The target was a YgjP-like metallopeptidase domain-containing protein from the Chryseobacterium group.

Target sequence: MVIKWMEKRWGSCTRNGKITLNTELVKAPKVCIEYVMVHELCHLVIRNHTKDFYDLQAKIFPDWQKWKEKLEKTLA

Starting nanobody, numbered sequentially rather than by an antibody scheme: QVQLQESGGGLVQPGGSLRLSCAASGSDFSTIAAGWYRQVPGKERELVATIMPLGTTRFADSARGRFTISRGNAKNTVYLQMNNLKPEDTAVYYCWSFIYGDGPTFTWGQGTQVTVSS

Computed backbone of the complex, before any changes:
């Protein structure tokens, strides 16, 4: 796992599963960081934000939207 | 390929306790997140508990305060400790894991029956 300043997003993930997290996430609650990690890893299974992507994400993290919204409010 | 094996289900009286185990086996994998769903016949599976990559735990309202989720020392096993069981907890309990091996996969176990009855 690598931490790096990023202008446009909270995280990214390579095809090899290397997760990069935005340095701004150090200010966020742990659960919001976990949301970003799960979100990026789901993209290795389903590339686009389709219904299938959100179904997969919700299986892992059913209340993901709450924490996405909290993250955006906290670090806006 | 990673396989999940549940154990620990069975028949228990109301107020009793059970500890479910979910063992992941295979080669060259890491467990990212894991949890438990349960299913009553004729109903959809519902979340019971989740343990997240950094250790945050989450529970359904019906399980909060009675159930605990944890990982074993080897981190390839996930436990659900269920206390003060009630008849409405009767269901097939499925473990699930989000696992990174040759790539990330979401995997279900085969299920273990929990029956709470006098």
């Amino acid at each position: 796992m690598v931490i790096k300043w990023m202008e446009k997003r909270w995280g990214s993930c390579t095809r090899n599963g290397k997760i990069t997290l935005n340095t701004e996430l150090v200010k966020a609650p742990k659960v919001c960081i976990e949301y970003v990690m799960v979100h990026e890893l789901c993209h290795l299974v389903i590339r686009n934000h389709t219904k299938d992507f959100y179904d997969l994400q919700a299986k892992i993290f059913p209340d993901w939207q709450k924490w996405k919204e909290k993250l955006e409010k906290t670090l806006a | 390929q990673v396989q999940l094996q549940e154990s620990g289900g069975g028949l228990v009286q109301p107020g009793g306790s059970l500890r479910l185990s979910c063992a992941a086996s295979g080669s060259d994998f890491s467990t990212i997140a894991a949890g438990w769903y349960r299913q009553v016949p004729g109903k959809e599976r519902e979340l019971v508990a989740t343990i997240m990559p950094l250790g945050t735990t989450r529970f359904a309202d019906s399980a909060r305060g009675r159930f605990t989720i944890s990982r074993g020392n080897a981190k390839n096993t996930v436990y659900l400790q269920m206390n003060n069981l009630k008849p409405e907890d009767t269901a097939v309990y499925y473990c699930w894991s989000f696992i990174y091996g040759d790539g990330p996969t979401f995997t279900w176990g085969q299920g273990t029956q929990v029956t709470v009855s006098s």

All structures and effects described here are a structural model's predictions, plausible but not verified by experiment.

## Round 1

The binder's Leu54 was changed to Val and Tyr100 to Ser. Leu54, in CDR2, had rested against the target's helical Lys30, Ile33, Glu34 and Met37, while Tyr100, in CDR3, had hydrogen-bonded to the backbone of the target's Asn16 and Gly17. The variant was predicted to bind more weakly and was dropped. It had no reliable pose, but both shorter side chains may have left gaps.

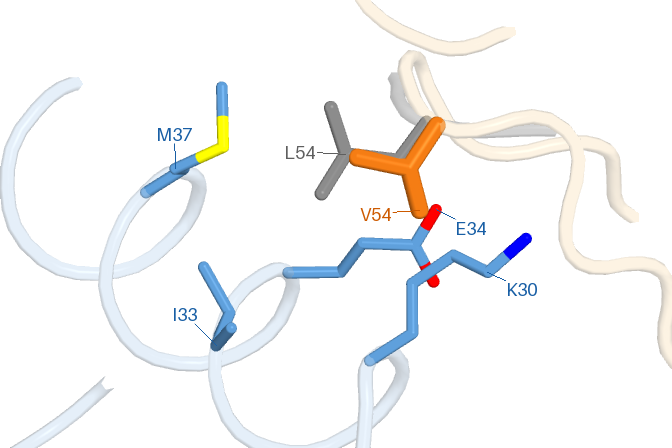
Leu54 to Val overlaid on the parent pose near target Lys30, Ile33, Glu34 and Met37, with the old side chain gray, the new orange and the target blue. Only one of the repeated predictions is pictured each time, with dashes for its possible hydrogen bonds; only those that persist from model to model count as bonds in the text.

## Round 2

Two CDR2 substitutions followed, Met52 to Tyr and Thr56 to Ser. Met52 had touched the target's Glu34 and Phe61, and Thr56 had touched its Val31 and hydrogen-bonded to Glu34. Expected to be a stronger binder, this variant became the parent sequence. Tyr52 kept the methionine's contacts, reached the target's Ile60 and hydrogen-bonded to its backbone. Ser56 still held Glu34 but left Val31. The tyrosine's added anchor was the likelier benefit, though it was not tested alone.

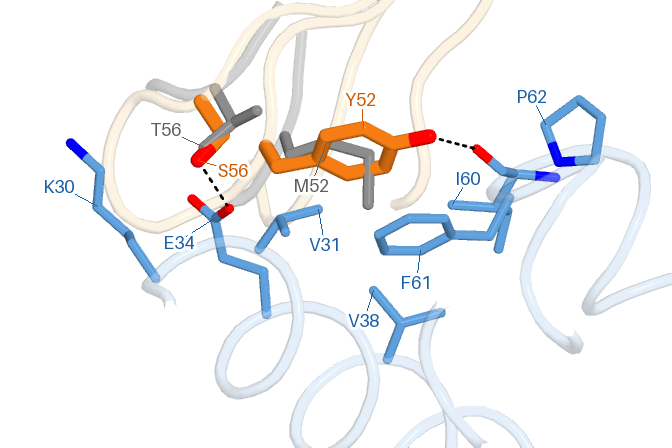
Met52 to Tyr and Thr56 to Ser near target Val31, Glu34, Ile60 and Phe61.

## Round 3

In CDR2, Tyr52 went to Phe, Pro53 to Thr and Gly55 to Lys. All three had contacted the target's Glu34, with Tyr52 also bonding to its Ile60 and Pro53 touching its Met37. Much weaker binding was predicted, so the parent sequence stayed. No pose was dependable. Phe lacks the hydrogen-bonding hydroxyl, and replacing proline and glycine together may have reshaped the loop.

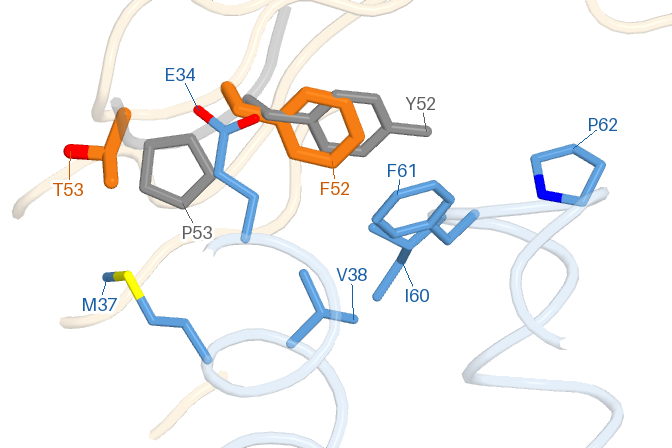
Tyr52 to Phe and Pro53 to Thr near target Glu34, Met37, Ile60 and Phe61.

## Round 4

This round combined Leu54 to Val, Arg58 to Tyr and Tyr100 to Val in the binder. Leu54 had lain along the helix around the target's Ile33, Arg58 had formed a salt bridge with its Asp63, and Tyr100 had touched its Gly17 and Leu41. The result was expected to be a weaker binder and was set aside. Its placement was uncertain, leaving lost packing and lost polar bonds both possible causes.

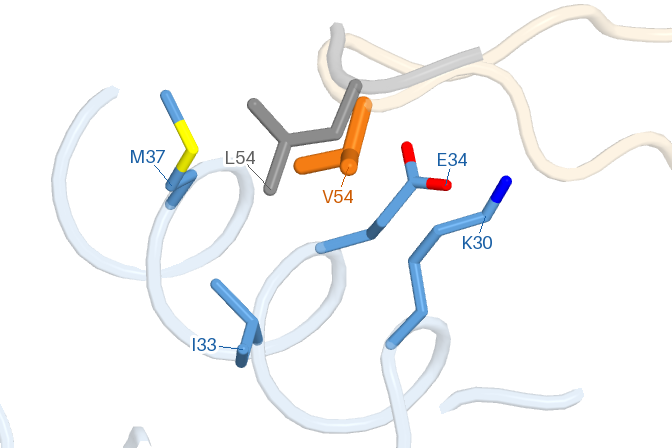
Leu54 to Val near target Lys30, Ile33, Glu34 and Met37.

## Round 5

The CDR2 substitutions were Tyr52 to Asn, Pro53 to Leu and Ser56 to Thr. The old residues had surrounded the target's Glu34, and Tyr52 had extended to its Ile60 and Phe61. The variant was predicted to bind far more weakly and was discarded. No clear pose emerged. Thr56 had been accommodated in the starting design, so suspicion fell on the other two changes.

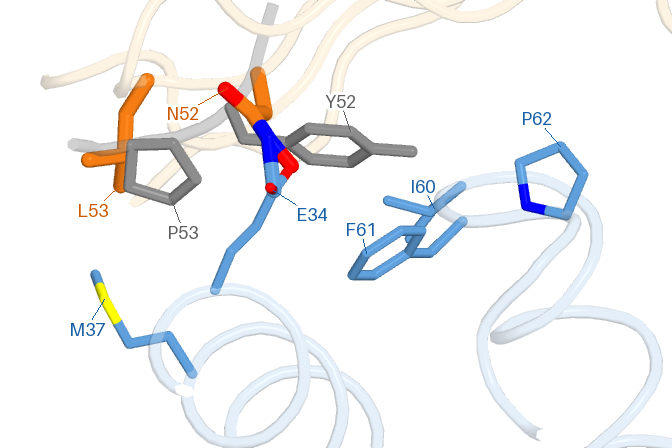
Tyr52 to Asn and Pro53 to Leu near target Glu34, Met37, Ile60 and Phe61.

## Round 6

The binder's Tyr52 became Lys, Phe98 became Ile and Tyr100 became Ser. On the target, Tyr52 had contacted Ile60 and Phe61, Phe98 of CDR3 had covered Leu41, Cys42 and Ile60, and Tyr100 had bonded to Asn16 and Gly17. A much weaker binder was expected, and the parent sequence was kept. The model could not settle on a pose. Removing three rings probably stripped away much of the hydrophobic contact.

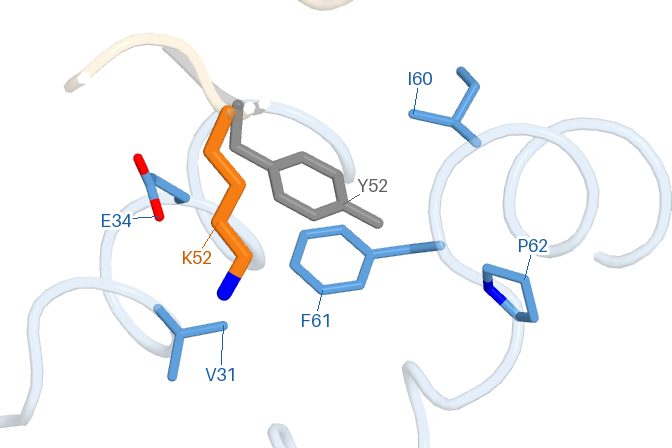
Tyr52 to Lys overlaid on the parent pose near target Glu34, Ile60 and Phe61.

## Round 7

Ile32 to Arg in CDR1 accompanied Tyr52 to Ser and Arg58 to Leu in CDR2. Ile32 had touched the target's Leu41, Tyr52 its Ile60 and Phe61, and Arg58 its Asp63 and Trp67. Predicted binding was far weaker, and the variant was rejected. With no trustworthy pose, a charge beside the target's Leu41 and a gap at binder position 52 were only possible explanations.

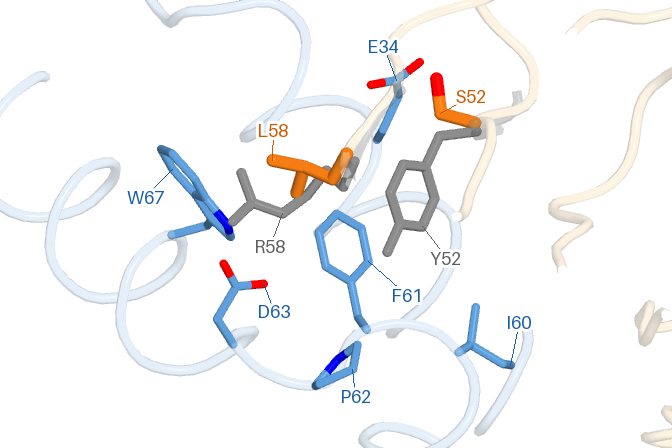
Arg58 to Leu and Tyr52 to Ser overlaid on the parent pose near target Ile60, Phe61, Asp63 and Trp67.

## Round 8

The binder's Tyr52 was changed to Phe and Phe98 to Leu. Both had touched the target's Ile60, with Tyr52 bonding to its backbone and Phe98 also covering its Leu41 and Cys42. Conservative as they were, the substitutions gave what was expected to be a much weaker binder, and neither was kept. The pose was unresolved. Hydrophobicity alone seemed insufficient, with the hydroxyl, the ring at 98 or both mattering.

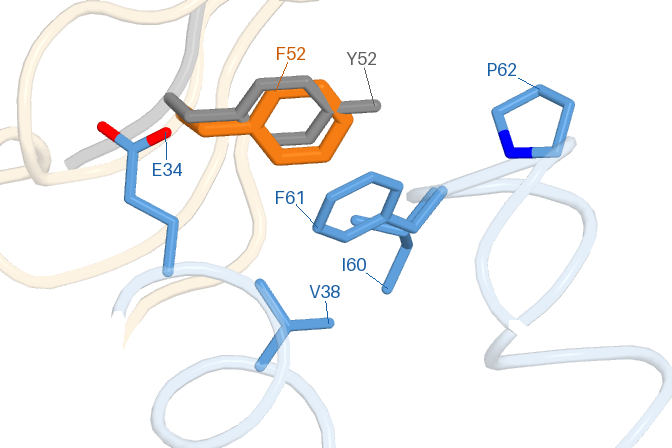
Tyr52 to Phe near target Glu34, Val38, Ile60 and Phe61.

## Round 9

Tyr52 to Asp was paired with Leu54 to Phe in CDR2. The old residues had flanked the target's Glu34, Tyr52 toward Phe61 and Leu54 toward Lys30. The pair was predicted to bind much more weakly and was not carried forward. No credible pose was found, but Asp would plausibly be repelled by Glu34, which could mask any effect of Phe54.

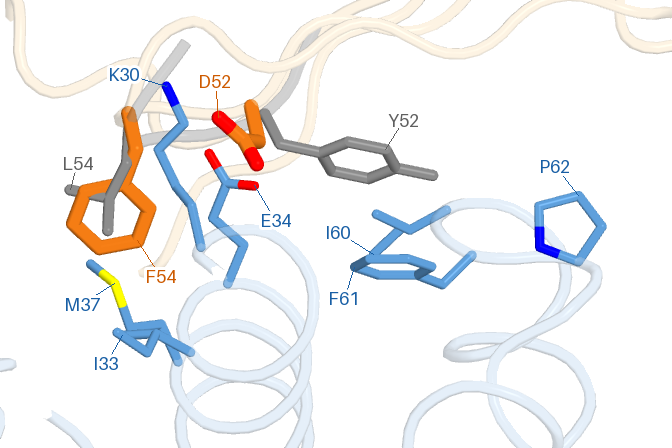
Leu54 to Phe and Tyr52 to Asp overlaid on the parent pose near target Lys30, Glu34, Met37 and Phe61.

## Round 10

The binder received Pro53 to Leu, Ser56 to Lys and Tyr100 to Phe. Pro53 had touched the target's Glu34 and Met37, Ser56 had hydrogen-bonded to Glu34, and Tyr100 to the backbone of its Asn16 and Gly17. Far weaker binding was predicted, leaving the parent sequence in place. The pose was unreliable, though losing polar anchors in both loops may have contributed.

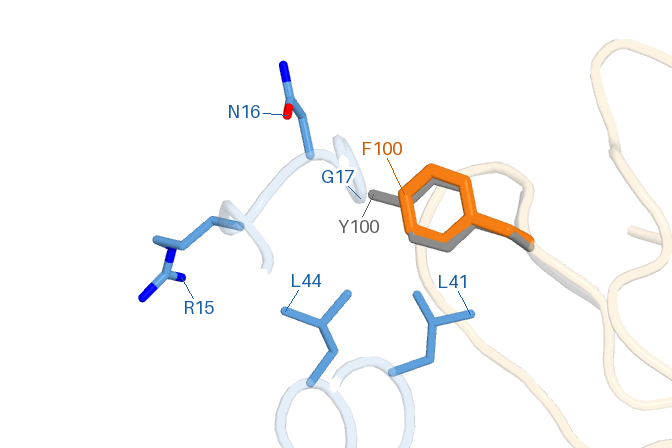
Tyr100 to Phe near target Asn16, Gly17, Leu41 and Leu44.

## Round 11

In CDR2, Leu54 went to Val and Ser56 to Tyr. Both had hydrogen-bonded to the target's Glu34, and Leu54 had also covered the neighbouring helix surface. This variant was expected to be a far weaker binder and was dropped. It could not be placed with confidence. Tyr may have crowded Glu34, while Val offered the helix less surface.

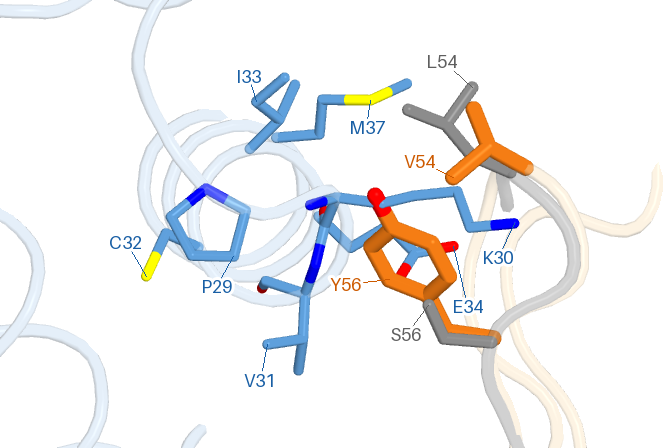
Leu54 to Val and Ser56 to Tyr overlaid on the parent pose near target Lys30, Val31, Ile33 and Glu34.

## Round 12

Pro53 to Ile in CDR2 came with Asp102 to Arg in CDR3. Pro53 had touched the target's Glu34 and Met37, whereas Asp102 had no steady contact. The variant was predicted to bind more tightly and became the parent sequence. Ile53 touched only Met37, and Arg102 also lacked a steady partner. The binder's Ser56 newly met the target's Val31, and its Pro104 met the target's Leu41. The loops may have settled more closely, but the contacts did not single out either substitution.

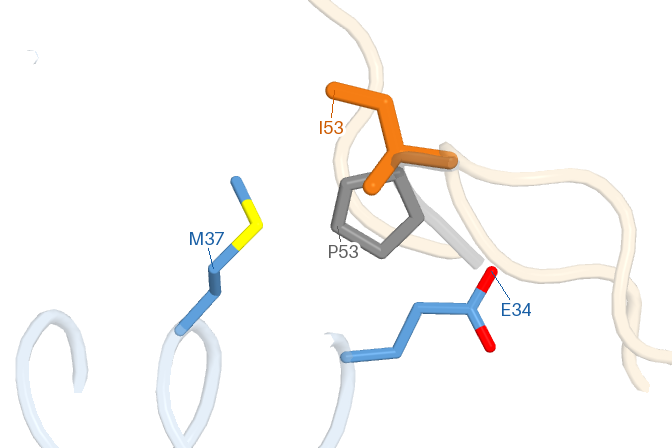
Pro53 to Ile near target Glu34 and Met37.

## Round 13

Within CDR3, Tyr100 was changed to Ala and Pro104 to Tyr. Tyr100 had bonded to the target's Gly17 backbone and touched its Leu41, and Pro104 had sat against its Leu41, Leu44 and Val45. The variant was rejected, as it was expected to be a much weaker binder. Ala100 made no steady contact. Tyr104 took over the Gly17 bond but missed Val45, which suggested that relocating the bond could not replace the original packing or loop shape.

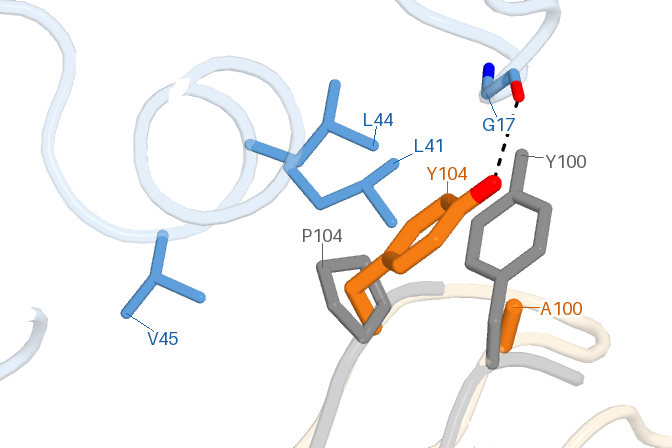
Pro104 to Tyr and Tyr100 to Ala near target Gly17, Leu41, Leu44 and Val45.

## Round 14

The only substitution was Tyr100 to Asn, at the binder position touching the target's Leu41 and bonding to its Gly17. Tighter binding was predicted, making this the new parent sequence. Asn100 kept both contacts and also lay against Gly17, while the binder's Gly103 gained a backbone-to-backbone hydrogen bond with the target's Asn16. The compact amide probably let CDR3 approach more closely without giving up its anchor.

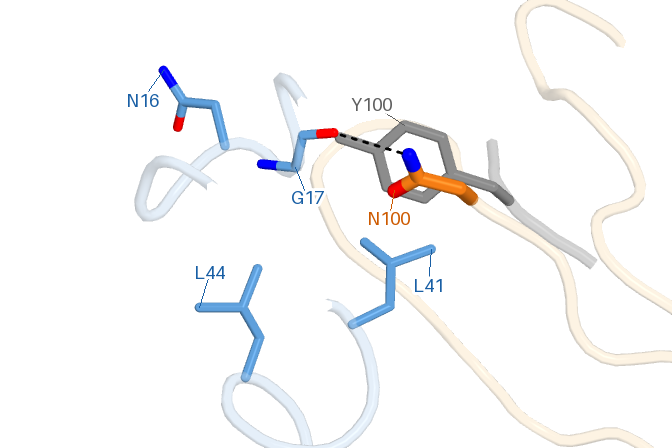
Tyr100 to Asn near target Asn16, Gly17, Leu41 and Leu44.

## Round 15

The binder's Ser56 went to Gly and Asn100 to Gln. Ser56 had touched the target's Val31 and hydrogen-bonded to its Glu34, and Asn100 had held its Gly17. The pair was predicted to bind more weakly and was not kept. Gly56 retained only the backbone bond to Glu34. Gln100 merely grazed the target, and the bond from the binder's Gly103 to the target's Asn16 disappeared. Either the missing hydroxyl or the longer amide could have been responsible.

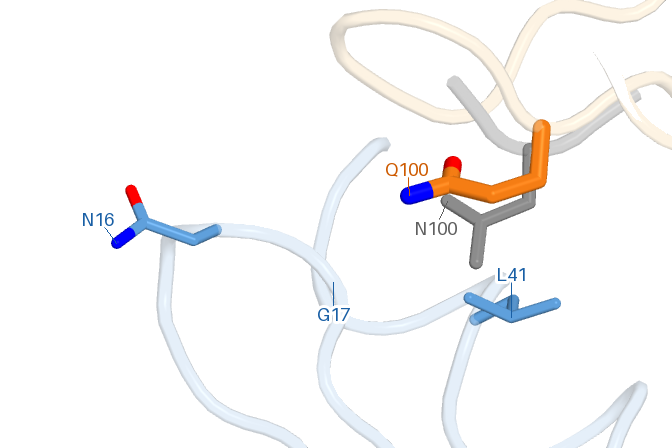
Asn100 to Gln near target Asn16, Gly17 and Leu41.

## Round 16

Thr31 to Ile in CDR1 joined Leu54 to Phe and Arg58 to Tyr in CDR2. Thr31 had no steady contact, and Leu54 had touched the target's Lys30, Ile33 and Glu34. Arg58 had paired with the target's Asp63 but lay close to its like-charged Lys66. The combination was expected to be a stronger binder and was adopted as the parent sequence.

Phe54 added contact with the target's Met37 and a backbone hydrogen bond to its Lys30. Tyr58 lay against the target's Pro62 and Asp63, while Ile31 had no steady partner. Broader packing and relief of repulsion may have outweighed the loss of the salt bridge and of two contacts near the end of CDR3. Phe54 and Tyr58 had each appeared in variants predicted to be weaker, possibly because of the accompanying substitutions.

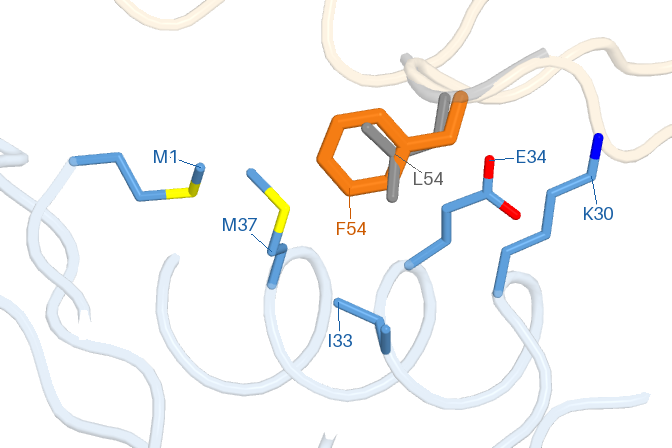
Leu54 to Phe near target Lys30, Ile33, Glu34 and Met37.

## Round 17

Gly55 to Ala altered a CDR2 residue whose backbone had hydrogen-bonded to the target's Glu34. Predicted binding was about the same, and the parent sequence kept Gly. Ala55 made the same bond, so the methyl group apparently fitted without adding anything.

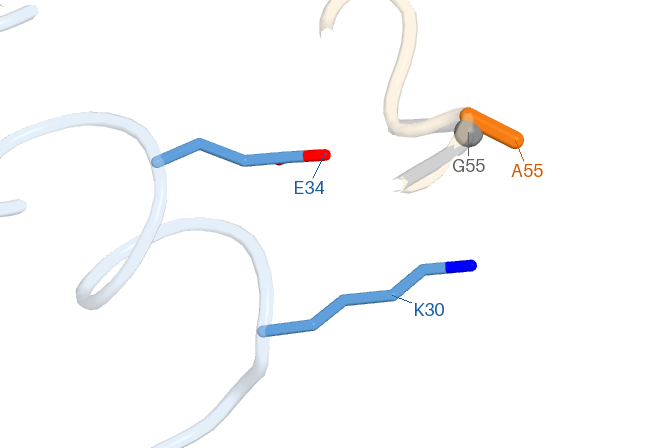
Gly55 to Ala near target Lys30 and Glu34.

## Round 18

The binder's Tyr58 became Trp and Phe98 became Asn. Tyr58 had touched the target's Pro62 and Asp63, and Phe98 its Val38, Leu41, Cys42 and Ile60. The variant was expected to be a weaker binder and was set aside. Trp58 kept the same partners, but Asn98 reached only Leu41, and the binder's Asn100 lost its bond to the target's Gly17. A small polar residue on this hydrophobic patch was the likelier cause.

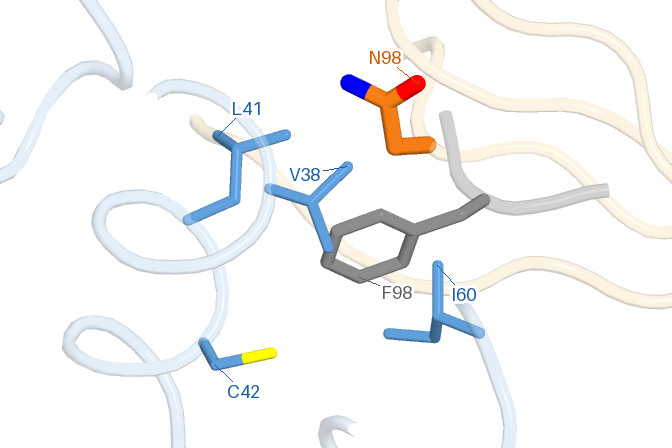
Phe98 to Asn near target Val38, Leu41, Cys42 and Ile60.

## Final design

The best design came from round 16. It had a confidently modelled interface and was predicted to bind far more tightly than the starting nanobody. It carried Thr31 to Ile, Met52 to Tyr, Pro53 to Ile, Leu54 to Phe, Thr56 to Ser, Arg58 to Tyr, Tyr100 to Asn and Asp102 to Arg.

Final sequence: QVQLQESGGGLVQPGGSLRLSCAASGSDFSIIAAGWYRQVPGKERELVATIYIFGSTYFADSARGRFTISRGNAKNTVYLQMNNLKPEDTAVYYCWSFINGRGPTFTWGQGTQVTVSS

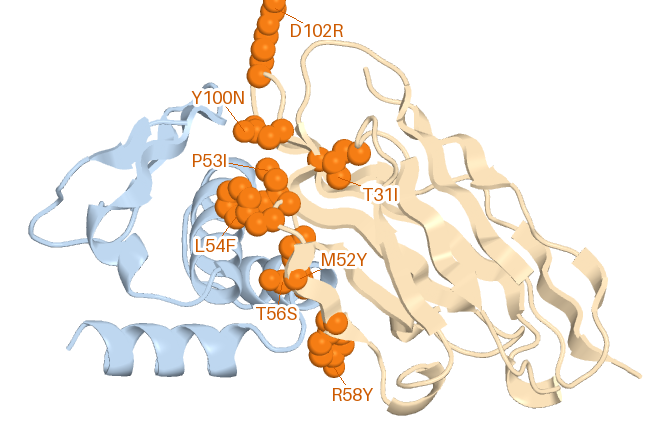
The final complex, with the target pale blue, the binder pale orange and side chains that differ from the start as orange spheres.

## What the predictions favored

In CDR2, the predictions favored a loop wrapped around the target's Glu34, with backbone hydrogen bonds from binder positions 54 to 56 and a small hydroxyl side chain at 56. Tyr52 reached the target's Ile60 backbone, Ile53 and Phe54 covered its Met37, and Tyr58 suited its Pro62 and Asp63 loop.

In CDR3, they favored hydrophobic cover from Trp96, Phe98, Pro104 and Phe106 across the target's Val38, Leu41, Cys42, Leu44, Val45 and Ile60. A short amide at binder position 100, bonding to the target's Gly17, was the only gain traced to a single substitution.

On the binder, the predictions argued against replacing Tyr52, Phe98 or Pro104, shrinking position 54 to Val, putting Gly or a bulky residue at 56, and giving up the hydrogen bond at 100. These changes were all tested alongside others, so their individual costs remained uncertain.